Target, a putative glutaredoxin from Actinomycetes: MRDQGSENTEPTGNADDGLVVYWRPMCPFCMKLRAQLRVKGLQYTAVNIWRDPEAAAFVRSVADGNETVPTVTVAGKPMVNPSLNRLVAAVGERAPHLLHRQD

Starting nanobody (VHH): QVQLVESGGGLVQAGGSLRLSCAVSGRTSSVFAMGWFRQAPGKEREFVATIFWLTGRLLYADSVKGRFTISRDTAKNMVFLQMNSLKIEDTALYYCAVGTYYVPGRVRTPEGYNYWGQGTQVTVSS

This is the structural model for those sequences.
């Protein structure tokens, strides 16, 4: 069974065990990261900050007041514009269950 | 390391009003959202209302819309829940909660919040 991430409002699981990618249209780094995550088979929730004022506010709160994207949370811990290697390491540490779906 | 202190619970007749308060202390600069949940005996913890700290936007459970009002005092890091037109089914232990991370889709669930108070009892009698 294979599930793709839900965009919003799904009452599922523990918030501490998910991967959320904050992105915007016309952001090349965002498109690259999202494609890399799909190739790796990592499930994530994508949030378009242009359509979610709370997401935009959250990004500003963790990115020194800027709407820097991509910004990611791994089990609730933010990373601003992370490299894929750092992101995967954080997933292994904080949300390792996401690494099992490749089977 | 956020500490939450609730107050304002009590016994009230149906149709009456109560105001709950929650004071947040400790590392308050990271507060993203503050809200209220409630739990009746034998039931799961249920979302009541939240205020997004950075924007001031409000969110309510359908069951309390029009009767409850969440508000805040940002200078004192306090949130309030004004409860009007109380019903017997509003009887529950009311918890204040703080979230320090935004998790879309989780704001209406306990999993979206990582600090909790000990709760204040609201009992509505007929």
């Amino acid at each position: 069974m294979r599930d793709q991430g839900s965009e919003n409002t799904e009452p599922t699981g523990n918030a501490d065990d998910g991967l959320v990618v904050y992105w915007r249209p016309m952001c090349p780094f965002c498109m690259k990261l999202r494609a890399q995550l799909r190739v790796k088979g990592l499930q994530y929730t994508a949030v378009n900050i242009w359509r979610d004022p709370e997401a935009a506010a959250f990004v500003r709160s963790v990115a020194d007041g800027n709407e820097t994207v991509p910004t990611v949370t791994v089990a609730g811990k933010p990373m601003v514009n992370p490299s894929l290697n750092r992101l995967v390491a954080a997933v292994g540490e904080r949300a390792p269950h996401l690494l099992h779906r490749q089977d | 390391q956020v500490q939450l202190v609730e107050s304002g619970g009590g016994l009230v007749q149906a149709g009456g009003s109560l105001r709950l308060s929650c004071a947040v202390s400790g590392r308050t600069s990271s507060v993203f959202a503050m809200g209220w949940f409630r739990q009746a005996p034998g039931k799961e913890r249920e979302f009541v209302a939240t205020i997004f700290w950075l924007t001031g936007r409000l969110l309510y459970a359908d069951s309390v819309k029009g009767r409850f009002t969440i508000s805040r005092d940002t200078a004192k890091n306090m949130v309030f829940l004004q409860m009007n037109s109380l019903k017997i089914e509003d009887t529950a232990l009311y918890y204040c909660a703080v979230g320090t991370y935004y998790v879309p889709g989780r704001v209406r669930t306990p999993e979206g919040y990582n600090y909790w108070g000990q709760g204040t009892q609201v009992t509505v009698s007929s």

The nanobody sits against a target helix carrying Glu54, Ala55, Ala57, Phe58 and Ser61. CDR1 and CDR2 rest on this helix, while CDR3 also reaches target Tyr22, Val47, Asp52 and Gly76. Numbering runs sequentially along each chain, not by an antibody scheme. All structures are computed, so every effect on binding is a prediction rather than a measurement. Each trial modifies the current lead, initially the starting nanobody, and is compared with it.

## Trial 1: Y101Q and V103W

In CDR3, Tyr101 lies against target Phe58 and Gly76, and Val103 grazes target Ala15. With both mutated, predicted binding is weaker, and the pair is dropped. The variant has no reliable placement. Losing a ring or adding tryptophan's bulk could be responsible.

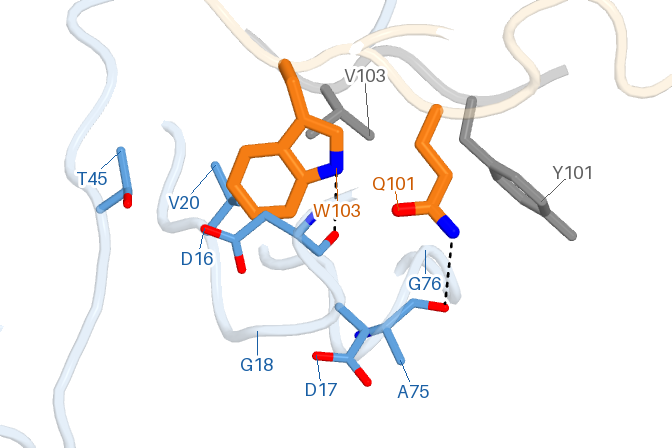
Y101Q and V103W near target Asp17, Val20 and Gly76, with old side chains gray, new ones orange and target residues blue. Each close-up shows one of several predicted models, with close polar atoms joined by dashes; the text counts only contacts that most of the models share.

## Trial 2: G105R

Gly105 in CDR3 only brushes target Thr9 and Glu10. Arginine is expected to help, and the variant becomes the current lead. The nanobody shifts, and Arg105 meets target Pro11 and forms a salt bridge with target Asp17. A long, positive side chain probably suits this acidic loop.

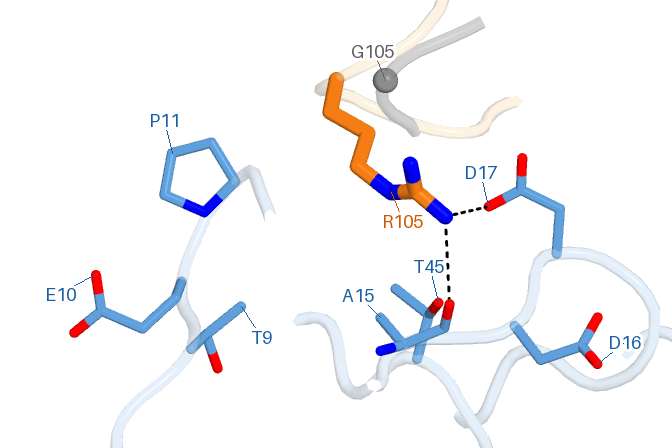
G105R with target Thr9, Glu10, Pro11 and Asp17.

## Trial 3: N114E

Asn114 in CDR3 has no lasting contact with the target. Predicted binding is stronger with glutamate, which is kept. Glu114 also stays off the target, although binder Tyr101 now reaches target Thr73. The contacts offer no direct explanation.

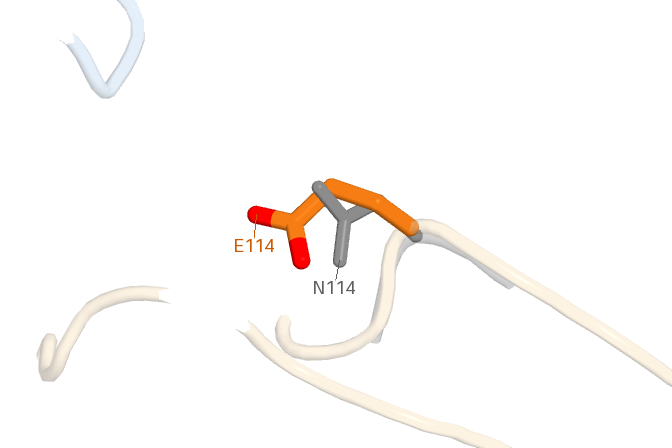
N114E, with no target residue close enough to draw.

## Trial 4: L54N

Leu54 in CDR2 rests on target Ala57 and Ser61. The mutation is expected to hurt, so leucine stays. The nanobody moves, leaving Asn54 just skimming target Ser61. In this arrangement, the polar amide apparently fails to replace leucine's contact with the helix.

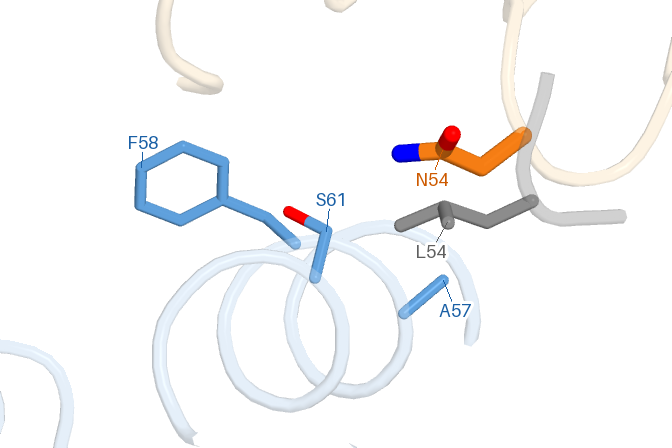
L54N beside target Ala57, Phe58 and Ser61.

## Trial 5: F32N and R106N

Phe32 in CDR1 touches target Glu54 and Phe58, while Arg106 in CDR3 forms a salt bridge with target Asp17. Predicted binding is much weaker, and neither mutation is kept. No dependable complex emerges. Removing the ring, the charge or both may be the cause.

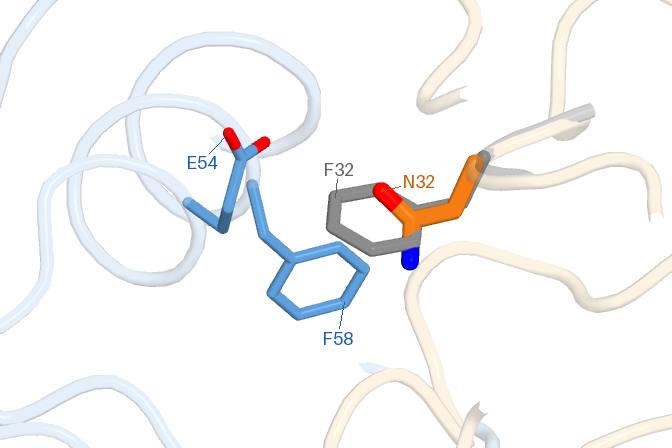
F32N, overlaid on the earlier pose, with target Glu54 and Phe58.

## Trial 6: Y101N

Binder Tyr101 now spans target Phe58, Thr73 and Gly76. Asparagine is expected to hurt greatly and is discarded. The pose changes, and Asn101 holds on to target Gly76 alone. A short amide probably cannot cover the surface that the ring does.

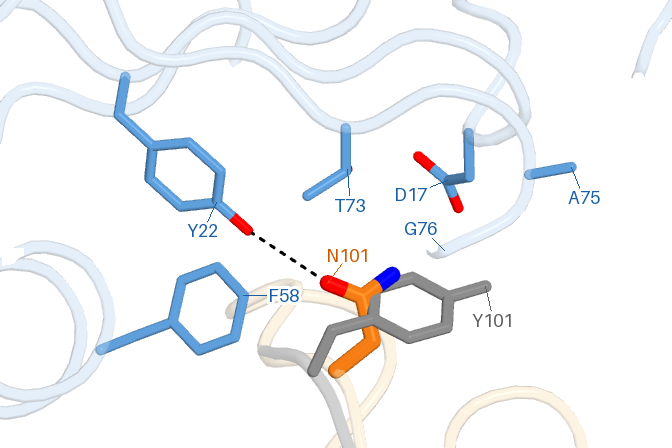
Y101N among target Phe58, Thr73 and Gly76.

## Trial 7: R57P and Y101N

Arg57 in CDR2 leans on target Glu54, and binder Tyr101 on target Phe58, Thr73 and Gly76. The pair makes predicted binding far weaker, and the current lead stands. The variant cannot be placed with confidence. Y101N is costly alone, so proline's share is unknown.

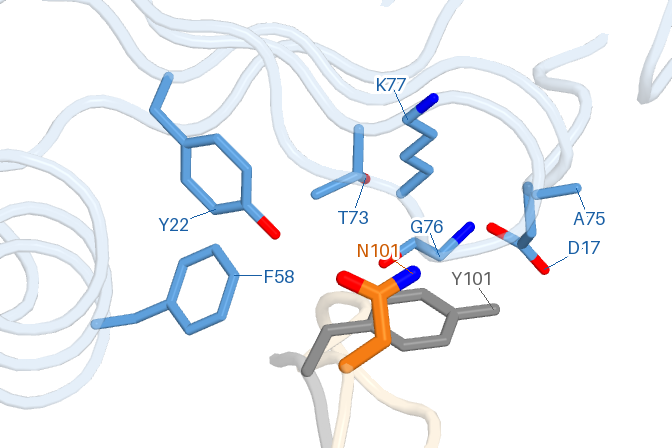
Y101N, overlaid on the earlier pose, near target Phe58, Thr73 and Gly76.

## Trial 8: T55H and P104N

Thr55 in CDR2 hydrogen-bonds to target Glu54, and Pro104 in CDR3 sits against target Val47. These mutations are expected to hurt badly and are set aside. The binding geometry becomes uncertain. Histidine may disrupt the hydrogen bond, or asparagine may sacrifice proline's rigidity and nonpolar contact.

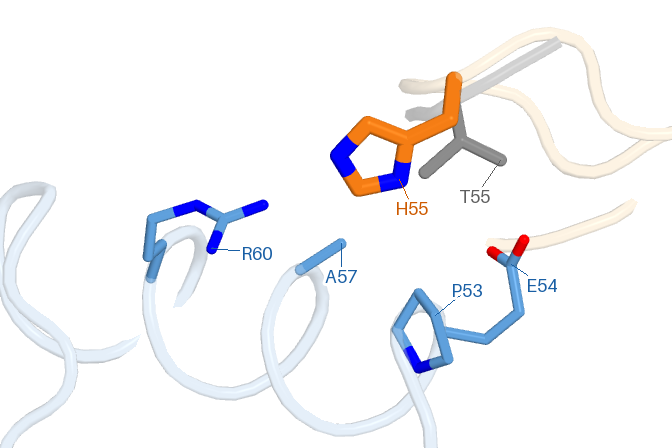
T55H, overlaid on the earlier pose, with target Pro53, Glu54, Ala57 and Arg60.

## Trial 9: R57Y and R106Y

Binder Arg57 contacts target Glu54, and binder Arg106 pairs with target Asp17. Predicted binding is far weaker, so both arginines remain. No convincing pose is found. Losing positive charge beside acidic residues is a plausible cause, though neither mutation is tested alone.

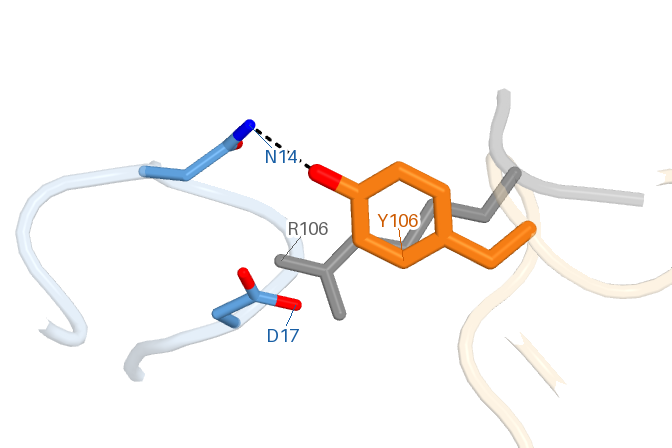
R106Y next to target Asn14 and Asp17.

## Trial 10: S29L and F32Y

In CDR1, Ser29 makes no consistent contact, while Phe32 meets target Glu54 and Phe58. Together the mutations are expected to help, and both enter the current lead. As the nanobody resettles, Leu29 lies against target Lys77 and Pro78, Tyr32 only grazes target Phe58, and binder Leu54 gains contact with that ring. Leucine's added nonpolar contact may explain the gain, but the two effects cannot be separated.

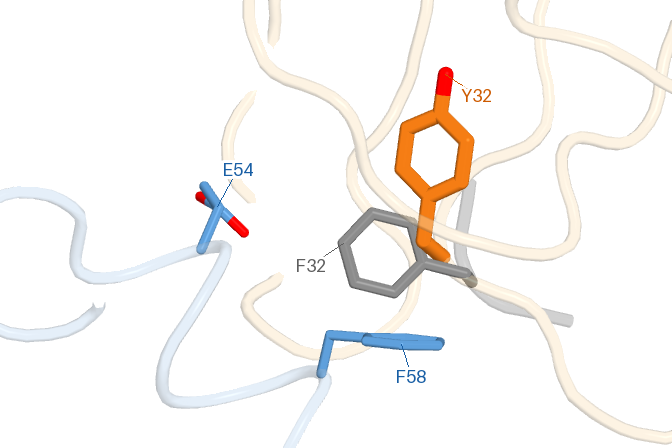
F32Y beside target Glu54 and Phe58.

## Trial 11: F52P

Phe52 in CDR2 lies along target Glu54. With proline, predicted binding is much weaker, and the mutation is dropped. The variant lacks a trustworthy pose. Proline removes the aromatic surface and may also distort the backbone supporting CDR2.

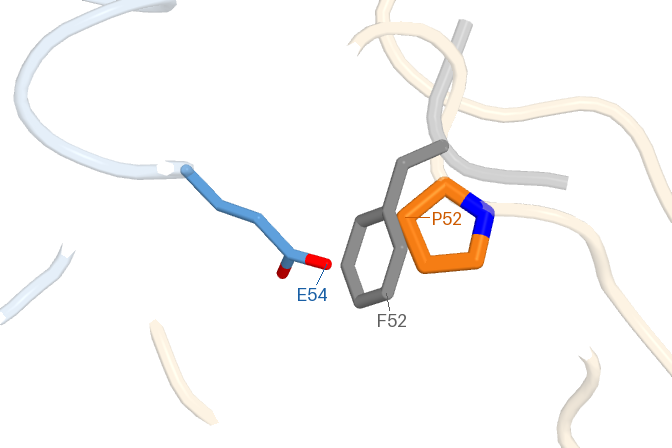
F52P with target Glu54.

## Trial 12: R105G

Binder Arg105 forms a salt bridge with target Asp17. Returning to glycine is expected to hurt, and arginine stays. In the shifted pose, Gly105 merely brushes target Glu7. Binder Leu29, Tyr101 and Arg106 lose their packing against target Pro78, Val20 and Asp17, respectively, suggesting that the bridge helps position the wider interface.

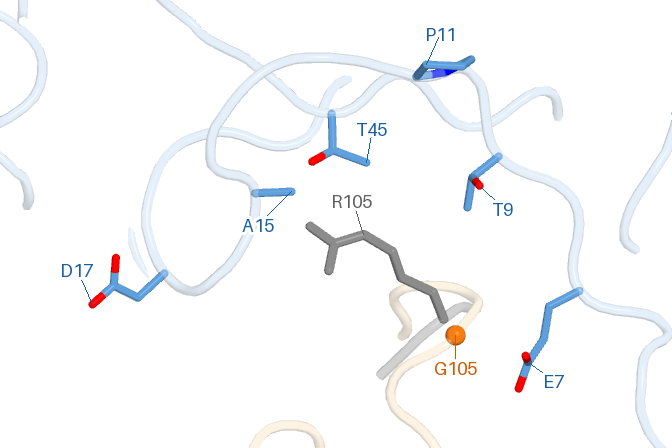
R105G with target Glu7, Ala15 and Asp17.

## Trial 13: F52Y

This mutation adds a hydroxyl to binder Phe52, whose ring touches target Glu54. Predicted binding is far weaker, so phenylalanine is retained. Tyr52 still meets target Glu54, and binder Arg57 gains a salt bridge there. However, the nanobody moves: Leu29 leaves target Lys77 and Pro78, and binder Val103 leaves target Val20. Accommodating the hydroxyl apparently costs contacts elsewhere.

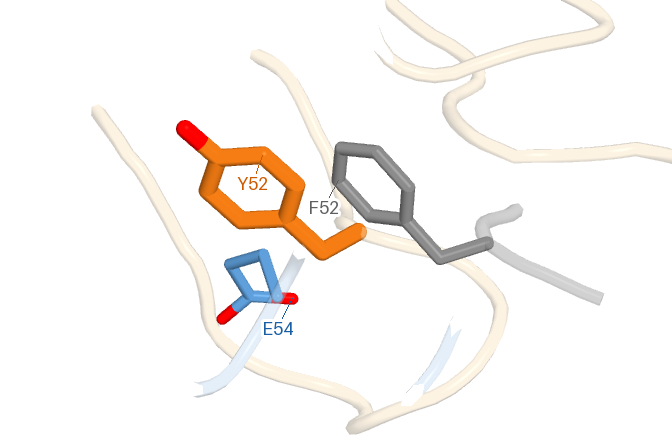
F52Y beside target Glu54.

## Trial 14: R105K

Lysine preserves the charge of binder Arg105, the partner of target Asp17. The swap is expected to hurt and is not kept. Lys105 finds no stable contact, the pose shifts, and binder Leu29 loses target Lys77 and Pro78. Charge alone seems insufficient; arginine's reach and broad hydrogen-bonding group probably matter.

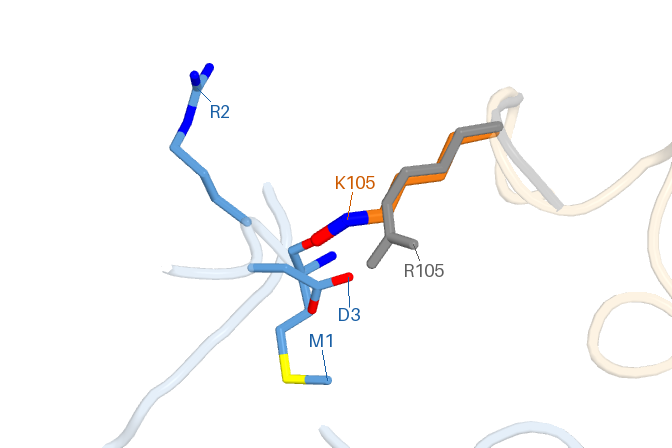
R105K, with the old binder overlaid on the new pose, near target Met1, Arg2 and Asp3.

## Trial 15: Y102R

Tyr102 in CDR3 makes a backbone hydrogen bond to target Tyr22, hydrogen-bonds to target Asp52, and nestles against target Asp52, Glu54, Ala55 and Phe58. Predicted binding is much weaker with arginine, which is rejected. No reliable arrangement emerges. Despite the nearby acids, positive charge apparently cannot replace tyrosine's fit.

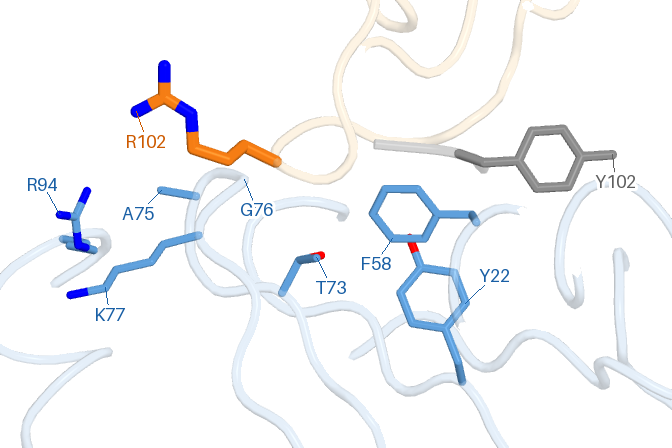
Y102R, overlaid on the earlier pose, with target Tyr22, Phe58 and Thr73.

## Trial 16: F52E and E111K

Binder Phe52 rests on target Glu54, while Glu111 in CDR3 has no regular target partner. The pair is expected to hurt severely, leaving the current lead unchanged. The variant's placement is unresolved. Glu52 could repel target Glu54, but a contribution from E111K cannot be excluded.

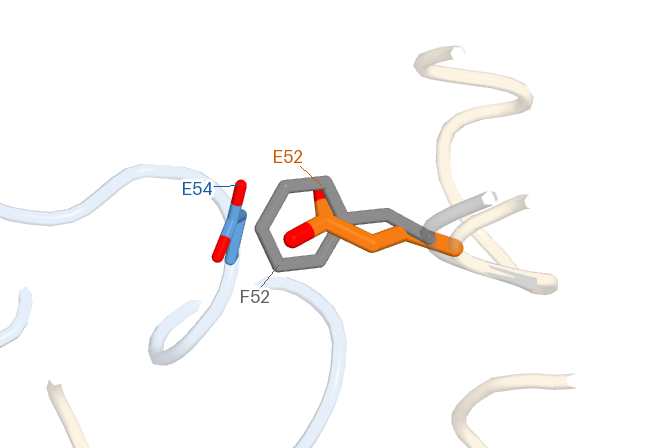
F52E next to target Glu54.

## Trial 17: Y101K

Binder Tyr101 now touches target Val20, Phe58, Thr73 and Gly76 and hydrogen-bonds to the backbone of target Asp17. Lysine makes predicted binding far weaker and is discarded. The complex cannot be modeled confidently. Like asparagine, lysine probably lacks the broad ring that this largely nonpolar patch suits.

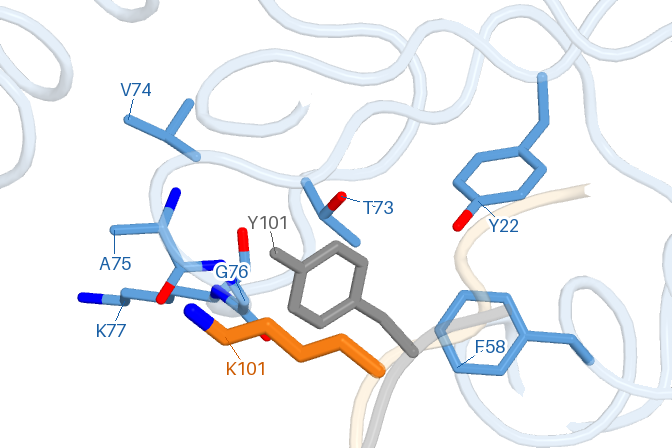
Y101K, overlaid on the earlier pose, among target Phe58, Thr73 and Gly76.

## Trial 18: L54N

Binder Leu54 now contacts target Ala57, Phe58 and Ser61. This time predicted binding is stronger, and the mutation is kept. Asn54 rests on target Ala57, while binder Tyr32 gains firmer contact with target Phe58. Only S29L and F32Y distinguish this background from that of trial 4, so asparagine may be useful here because it lets the altered CDR1 settle against the helix.

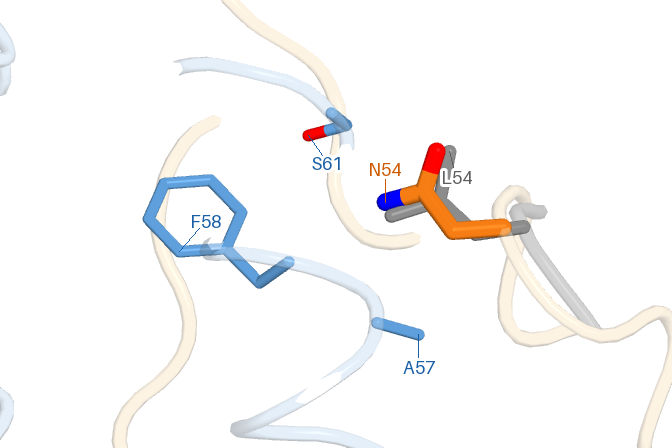
L54N with target Ala57, Phe58 and Ser61.

## The resulting design

The best design carries S29L, F32Y, L54N, G105R and N114E. Its predicted binding is far stronger than the starting nanobody's, and its interface is modeled with confidence.

Final sequence: QVQLVESGGGLVQAGGSLRLSCAVSGRTLSVYAMGWFRQAPGKEREFVATIFWNTGRLLYADSVKGRFTISRDTAKNMVFLQMNSLKIEDTALYYCAVGTYYVPRRVRTPEGYEYWGQGTQVTVSS

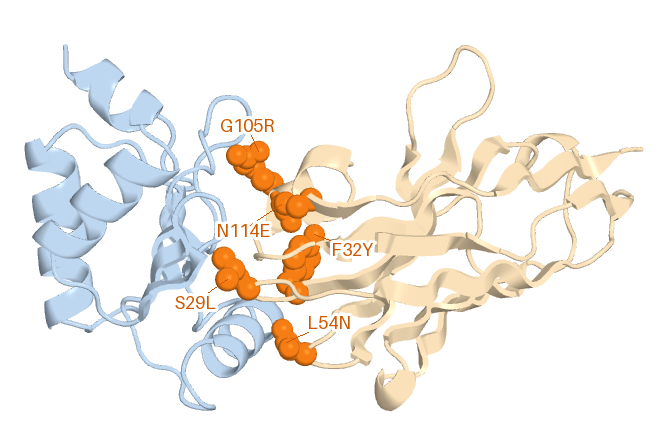
The whole final complex, with the target pale blue, the binder pale orange and side chains that differ from the start as orange spheres.

## What the target wants from a binder

The predictions favor aromatic residues around target Phe58, especially binder Tyr101 and Tyr102, with the latter also hydrogen-bonding to target Tyr22 and Asp52. At target Glu54 they favor binder Phe52, accompanied by the hydrogen bond of Thr55 and the salt bridge of Arg57. Target Asp17 is best served by arginine at binder position 105, alongside Arg106. Support for binder Thr55, Arg57, Pro104 and Arg106 comes only from contacts and paired mutations.

Nonpolar binder residues extend the interface: Leu29 on target Lys77 and Pro78, Val103 on target Val20, and Pro104 on target Val47. In the binder, Asn54 is favored only once Leu29 and Tyr32 are present, and Glu114 is favored without a direct contact.

The predictions argue against asparagine or lysine at binder position 101, arginine at 102, and glycine or lysine at 105. At binder position 52, they disfavor proline and even the closely related tyrosine.